A tryptophan lodged between two cysteines is the most distinctive residue of this site, part of a thioredoxin family protein from Gammaproteobacteria. In the trials below, a script mutates an 85-residue minibinder against this target, and each variant is compared with the baseline, the best design up to that point. All interfaces are generated by a model and all binding effects are predicted by evaluating them, so neither is measured.

Target sequence: MSCALLALTLAASPAAGADDELLRALPAYATAFDTGRDPQADLVAARAGAAAAGHRVLVMVGGDWCVWCFLLDRHLKMDPEAARLFYGGFEVLRVYYGDDNTNQDFLARFPEFHLFPHFFVVDSAGSVLASIDADVIIGDARYDTALIRELVHQWGPASR

Starting binder: NYDGFKDFTDDEIDVVVDLLFSLYKENPKIFKAPSVLISSKKNYSSLIEEMVKFVEENKLDKLSDEELKEKKEEFKKIVKEKKKQ

This is the structural model for those sequences.
């Protein structure tokens, strides 16, 4: 009798395994800012992925120099629910911006922005639906999973 | 709120500073960001700007882990003092 209860409690912990599988399945453009990638080609791929999932693309502009980009990645690593929301609710595309590559040919088509990271919501047809500062998902001193949930609820699904 | 860390409690400052020093240990380059990054981060960038100054002024790249822990506590005090001004 006690073995069945132990098996049930162990089975209730597979959420970490599901998060690991989600993260392993992510395309390369979703998890790293890479100055050598072609963001135009990546957006084509991201739009296709968003269409298949019934979601929108979340374009995230930043770089490996970006402290609040790094803080987001740590938050997603430390909070599996936040990771499920962020990567499971959007097709995420990271676009590098920095001194060595401003990606201006790609970024010139988007509204101006001044803080990093910056987000654009793009539908699967390529229309820019929103321009969002990172502070929308930052609480008093750190990223906030409830605010991430609100962002995903508002913008993630392709149909409302 | 655009005053950087003015609205942080002392406990929140402790948590954020611990996090910034952990990030510094993992990837020190994130605190040598281009001036564009520094100038573009209005309301929560004040703490990061102070951290960038502190890293350079105190030569944190030349410190042992033990010395870095001491500097972390020193930086917490600096931030809390500036918050009250």
């Amino acid at each position: 009798m006690s073995c069945a209860l132990l098996a049930l409690t162990l089975a209730a912990s597979p959420a970490a395994g599901a998060d690991d599988e989600l993260l392993r399945a992510l395309p390369a453009y979703a998890t790293a800012f890479d100055t050598g990638r072609d963001p135009q080609a990546d957006l084509v791929a991201a739009r296709a992925g968003a269409a298949a999932a019934g979601h929108r693309v979340l374009v995230m502009v930043g770089g490996d120099w970006c402290v609040w980009c790094f803080l987001l990645d740590r938050h997603l690593k430390m909070d599996p629910e936040a990771a499920r929301l962020f990567y499971g609710g959007f097709e995420v595309l990271r676009v590098y911006y920095g001194d060595d590559n401003t990606n201006q040919d790609f970024l010139a088509r988007f509204p101006e922005f001044h803080l990093f990271p910056h987000f654009f919501v793009v539908d699967s047809a390529g229309s820019v639906l929103a321009s969002i500062d990172a502070d929308v998902i930052i609480g008093d001193a750190r990223y906030d999973t409830a605010l991430i949930r609100e962002l995903v609820h508002q913008w993630g699904p392709a149909s409302r | 709120n655009y005053d950087g860390f003015k609205d942080f409690t002392d406990d929140e400052i402790d948590v954020v500073v611990d996090l910034l020093f952990s990030l510094y240990k993992e990837n020190p380059k994130i605190f040598k960001a281009p001036s564009v990054l520094i100038s573009s981060k209005k309301n929560y960038s004040s703490l990061i700007e102070e951290m960038v100054k502190f890293v350079e002024e105190n030569k944190l790249d030349k410190l042992s882990d033990e010395e870095l822990k001491e500097k972390k506590e020193e930086f917490k005090k600096i931030v809390k003092e500036k918050k009250k001004q």

## Trial 1: V16I, L20N, P34L and Y44F

V16I and L20N alter the binder's first helix, while P34L and Y44F fall in loops. The starting design has no reliable placement on the target, so the old residues have no assignable partners. The variant ranks worse and is discarded. Its placement is also uncertain, leaving no contacts to explain the result.

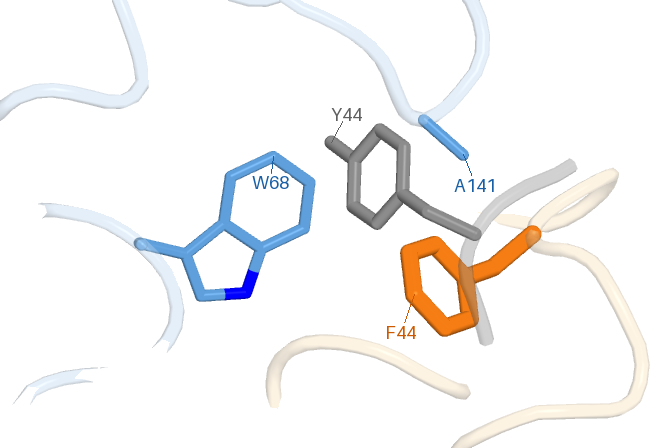
Y44F near target W68 and A141, with the old binder laid onto the new pose, the old side chain in gray, the new one in orange and target residues in blue. In every panel, a dashed line is a polar contact in that particular model; a bond that most other predictions lack is treated as absent in the text.

## Trial 2: E12S, S22Y, L23F and K42E

E12S, S22Y and L23F remove a charge from the first helix and add two aromatic rings, and K42E reverses a loop charge. What the original residues touch is unknown. The combination is a predicted loss, and the starting design stays. The model again fails to settle on a binding mode, so no single mutation can be blamed.

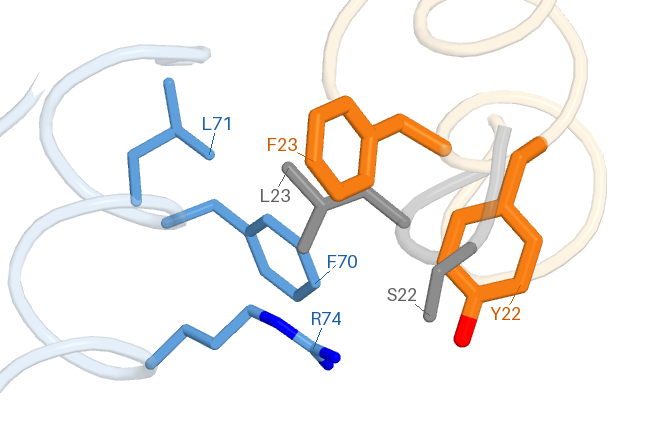
Binder mutations L23F and S22Y with target F70, L71 and R74.

## Trial 3: K41L

K41L replaces a loop lysine, which has no established partner, with a hydrophobic side chain. The variant is predicted to bind more weakly and is dropped. Without a dependable pose, the cause remains open.

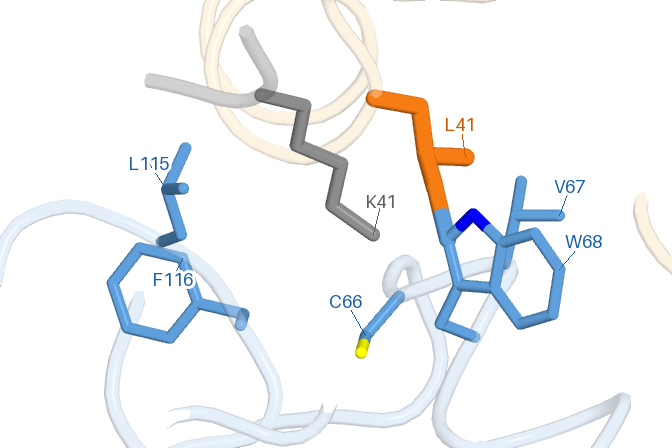
K41L with target C66, V67, W68, L115 and F116.

## Trial 4: F31Q

F31Q exchanges an aromatic loop residue, likewise without defined contacts, for a polar amide. It ranks worse, leaving the baseline unchanged. The binder's position is still too uncertain to support a structural explanation.

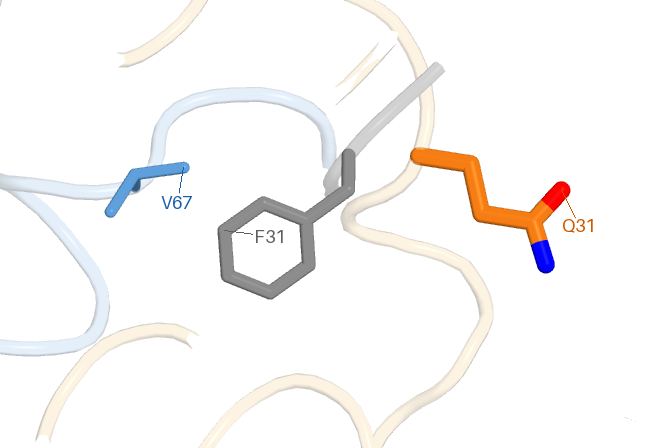
F31Q with target V67.

## Trial 5: L19Q

L19Q puts an amide on the first helix in place of a leucine whose contacts are unresolved. The variant ranks far better and becomes the baseline. The binder now has a defined pose, in which its Q19 rests against target L71 and hydrogen bonds to the backbone of target A141. Glutamine keeps some of leucine's nonpolar length while adding a polar tip. Because hydrogen bonds are directional, this one may help fix the helix in a single orientation.

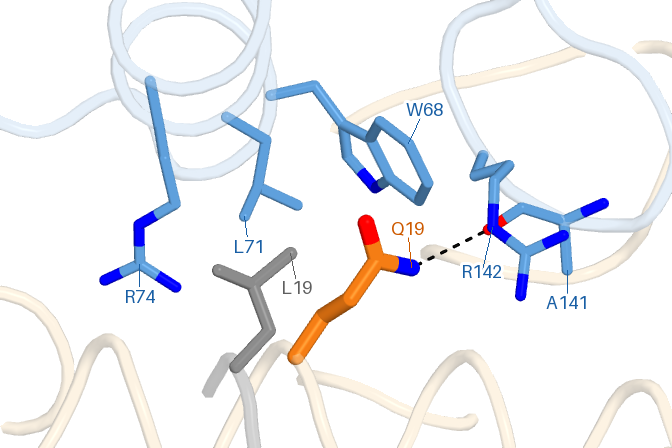
L19Q with target W68, L71, R74, A141 and R142.

## Trial 6: E12Q and Y44E

E12Q neutralizes a first-helix glutamate that touches target A141 and lies near the like charge of target D140. Y44E replaces a loop tyrosine that contacts target W68 and A141. The pair is predicted to boost binding, and both mutations are kept.

Binder Q12 hydrogen bonds to target D140 and lies against both it and A141, while binder E44 has no consistent partner. The pose shifts: binder Y2 gains contact with target W68, D135 and I138, and binder K41 leaves D135. Turning a repulsion into a hydrogen bond is a plausible source of the gain, although it cannot be separated from the effect of Y44E.

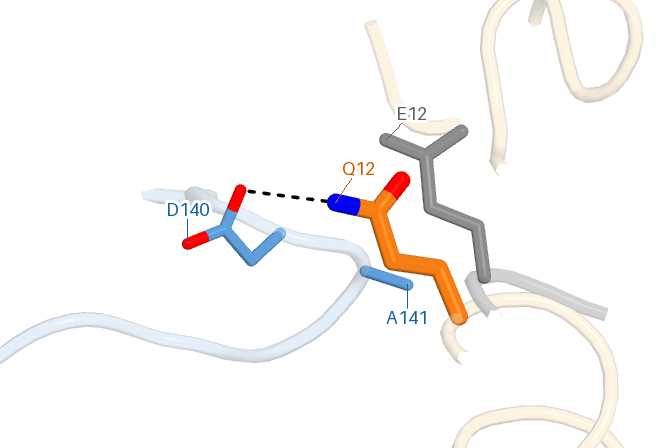
E12Q with target D140 and A141.

## Trial 7: L23Y and E44Q

L23Y enlarges a first-helix leucine nestled among target V67, F70, L71 and R74. E44Q neutralizes a loop residue with no lasting target contact. The variant is predicted to bind far more weakly and is rejected.

Binder Y23 retains only target F70 and L71, and binder Q44 just grazes target L115. Binder S35 gains a hydrogen bond to target D99, but the bond from binder Q19 to the target A141 backbone disappears. The tyrosine may be too bulky to let the helix seat properly, though E44Q could also contribute.

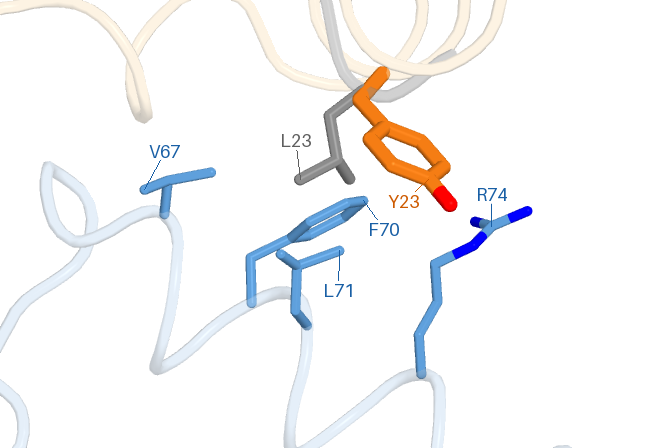
L23Y with target V67, F70, L71 and R74.

## Trial 8: V16M and V36N

V16M lengthens a first-helix valine that sits against target W68, and V36N places a polar residue in the second helix, where valine only brushes target D99. The result is a predicted loss, so both valines stay. Binder M16 keeps the W68 contact and also reaches target A141, while binder N36 remains at the fringe of D99. These contacts do not explain the loss, and they show that reaching more of the target need not improve a design.

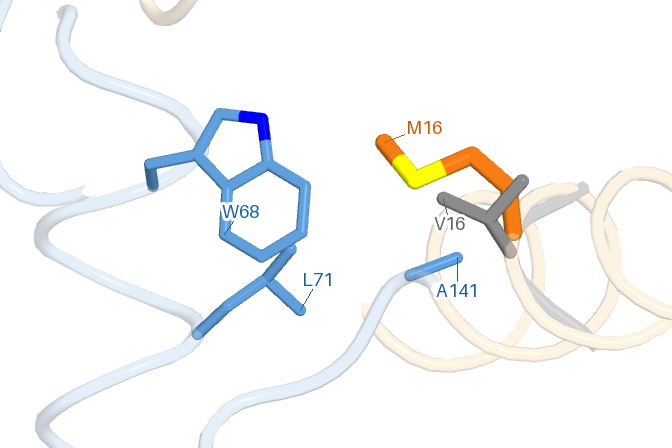
V16M with target W68, L71 and A141.

## Trial 9: Y2F

Y2F removes the hydroxyl from a tyrosine in the binder's N-terminal loop. This tyrosine contacts target W68, A134, D135 and I138 and hydrogen bonds to the backbone of target F116. Predicted binding is essentially unchanged, and the baseline keeps its tyrosine. Phenylalanine preserves the packing without the hydrogen bond, suggesting that the ring does most of the work. A hydroxyl must shed water to bond at an interface, which can leave little net benefit.

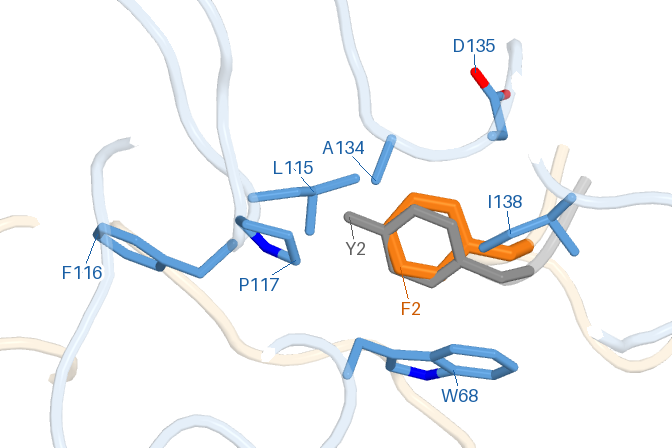
Y2F with target residues including W68, F116, A134, D135 and I138.

## Trial 10: Y2F, I30V, A33P and S35K

Y2F returns, again replacing the tyrosine beside target W68, along with three other mutations. I30V shortens a loop residue lying on target W65, V67 and F70, A33P changes a loop residue with no stable partner, and S35K replaces a second-helix serine in marginal contact with target D99. The variant is predicted to bind more tightly, and all four mutations enter the baseline.

Binder F2 and V30 keep their predecessors' packing partners, P33 still has no regular contact, and the backbone of K35 hydrogen bonds to target D99. Binder L23 loses touch with target R74. Since Y2F alone is neutral, the gain probably involves the other three. Proline might stiffen the loop leading into the second helix, but none of the three is tested separately.

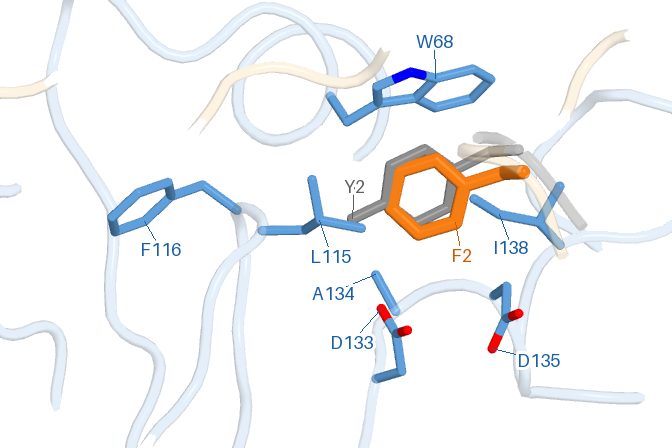
Y2F with target W68, L115, F116, D133, A134, D135 and I138.

## Trial 11: L23W, E26L, K42Y and E44F

In the first helix, L23W replaces the leucine touching target V67, F70 and L71, and E26L removes a salt bridge to target R74. K42Y replaces a loop lysine that lies along target Y97, F113 and F116 and hydrogen bonds to the F113 backbone. E44F changes a nearby glutamate that now contacts target W65. The set is a large predicted loss and is discarded.

The model can no longer place the binder reliably. Crowding at binder position 23 and the removal of polar interactions are both plausible causes, but their shares cannot be told apart.

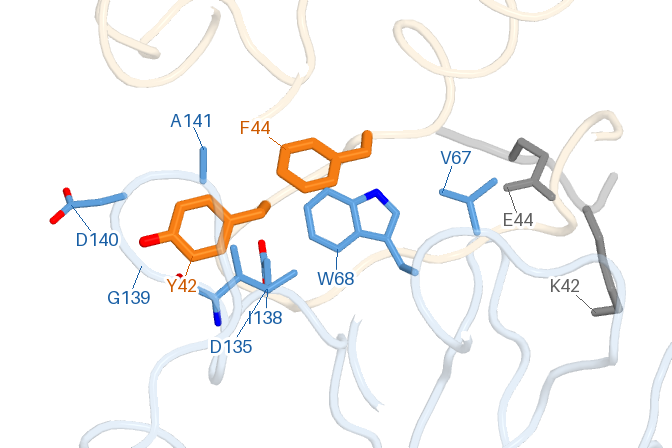
K42Y and E44F, with the variant laid onto the earlier design's pose, near target residues including V67, W68, D135, I138 and D140.

## Trial 12: Q12I

Q12I substitutes a branched hydrocarbon for the first-helix glutamine that contacts target D140 and A141 and hydrogen bonds to D140. It is predicted to diminish binding, so glutamine stays.

Isoleucine still touches D140 but cannot hydrogen bond through its side chain. Binder V15 and V16 gain contacts with target R142 and A141, respectively, while binder L23 loses target L71. The target aspartate seems to prefer a neutral hydrogen bond donor to a nonpolar neighbor, a reading also consistent with the replacement of glutamate in trial 6.

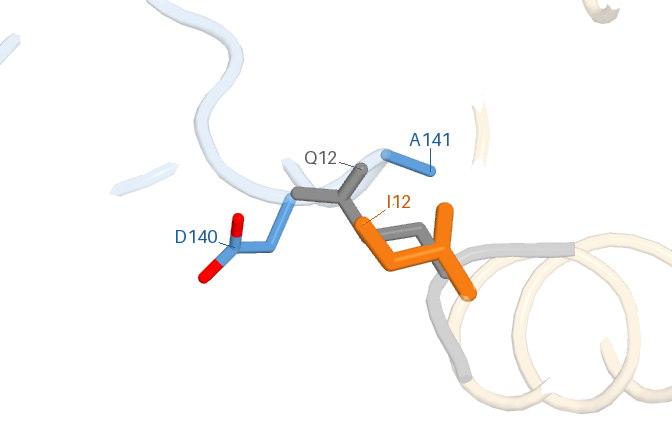
Q12I with target D140 and A141.

## Trial 13: L23A

L23A trims the first-helix leucine that contacts target V67, F70 and L71 to a methyl group. The mutation brings a predicted gain and is carried forward.

Alanine touches only target F70, but in the following loop binder V30 gains contact with target C66, and binder P34 with target G98. A small residue here may let the neighboring loop settle more closely. This fits the poorer ranking of variants with phenylalanine, tyrosine or tryptophan at this position, although each of those carries other mutations.

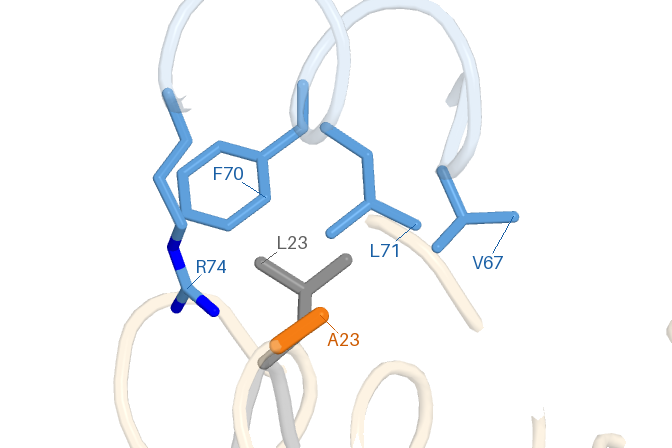
L23A with target V67, F70, L71 and R74.

## Trial 14: S22D and F31W

S22D replaces a first-helix serine that hydrogen bonds to target R74 through both backbone and side chain. F31W enlarges the loop phenylalanine resting on target V67. The variant ranks worse and is set aside.

The binder adopts a different pose, with its D22 scarcely reaching target R74 and its W31 lying on target F70. An aspartate introduced beside an arginine thus does not guarantee a salt bridge. The lost serine bonds, the larger ring or both could account for the result.

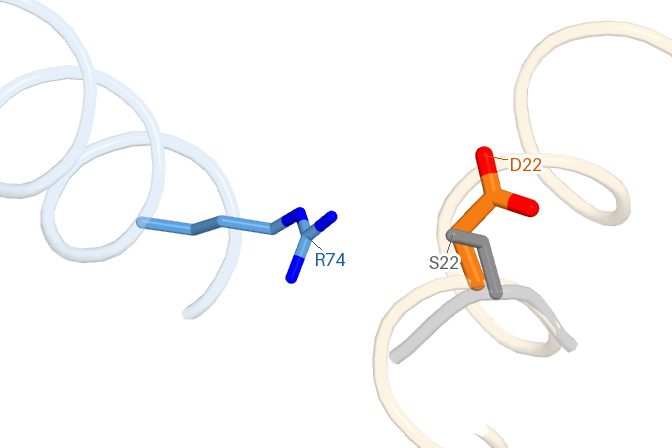
S22D with target R74, the old binder laid onto the new pose.

## Trial 15: F2W and E26Q

F2W expands the N-terminal loop ring that contacts target W68, A134, D135 and I138. E26Q neutralizes the first-helix glutamate that touches target F70 and forms a salt bridge with R74. The variant ranks about the same, and neither mutation is adopted.

Binder W2 adds target L115 and D133 to the existing contacts, and binder Q26 keeps F70 while hydrogen bonding to R74. Binder F8 gains contact with target A141, and binder S22 loses its backbone bond to R74. Both mutations may be tolerated, or a benefit from one may offset a cost from the other.

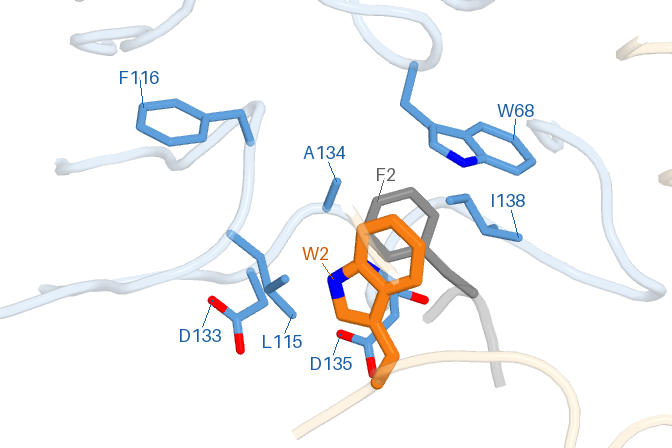
F2W with target residues including W68, L115, D133, D135 and I138, the old binder laid onto the new pose.

## Trial 16: V36K

V36K puts a long, charged side chain in the second helix, where valine now sits against target Y97 and G98 and hydrogen bonds through its backbone to target D99. Predicted binding hardly changes, and valine is retained. Lysine only skims target Y97, D99 and T102. Binder L20 gains contact with target V67, while binder P34 loses D99. The thinner local contacts carry no evident penalty, perhaps because adjustments elsewhere compensate.

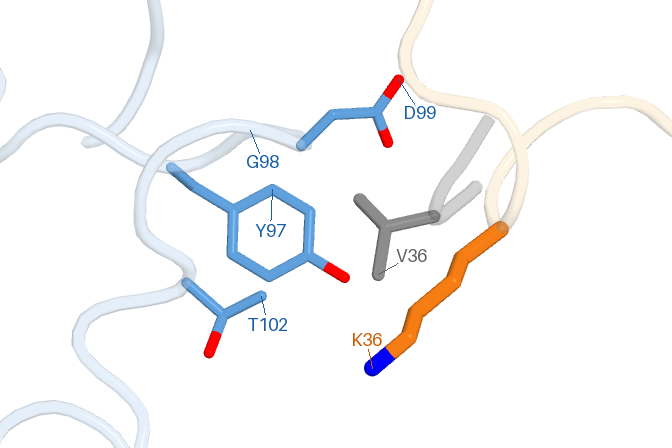
V36K with target Y97, G98, D99 and T102.

## The final design and what the target favors

The best design is the baseline from trial 13, carrying Y2F, E12Q, L19Q, L23A, I30V, A33P, S35K and Y44E. It ranks far better than the start, and its interface is predicted with confidence.

Final binder: NFDGFKDFTDDQIDVVVDQLFSAYKENPKVFKPPKVLISSKKNESSLIEEMVKFVEENKLDKLSDEELKEKKEEFKKIVKEKKKQ

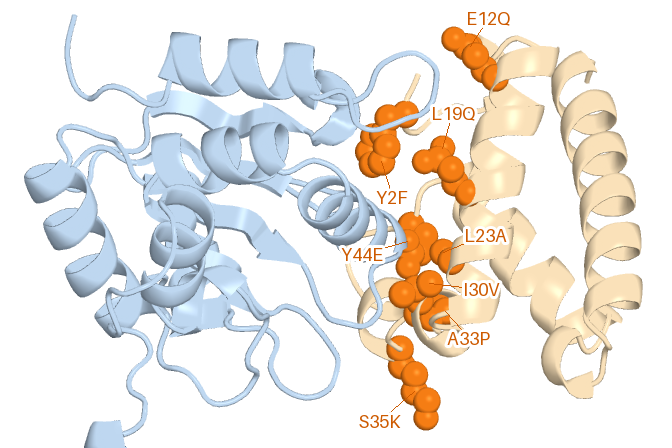
The whole final complex, with the target in pale blue, the binder in pale orange and side chains that differ from the start as orange spheres.

The predictions favor a binder that covers the target's hydrophobic stretch of W65, V67, W68, F70 and L71. Target W68 is met by binder V16, I48 and an aromatic ring at position 2, where tyrosine and phenylalanine serve about equally. Binder V30, F31, P34 and L37 provide nonpolar cover around target W65 and V67. Binder position 23, facing target F70, does best with a side chain as small as alanine.

Around this patch, the predictions favor well-matched polar groups. The clearest case is glutamine at binder position 19, bonding to the target A141 backbone. Glutamine also suits position 12 beside target D140, although the final model shows only packing there. Binder S22 and E26 engage target R74, binder K29 pairs with target D64, and binder K42 lies along target Y97 and F116. The binder backbone bonds to target D99 at positions 35 and 36, and to target H114 at position 43. Several of these residues are never varied alone, so their roles are inferred from the modelled interface.

The predictions disfavor leucine at binder position 19, a hydrophobic or probably an acidic residue facing target D140, and combinations that put a large ring at binder position 23 or strip away the polar bonds to target R74.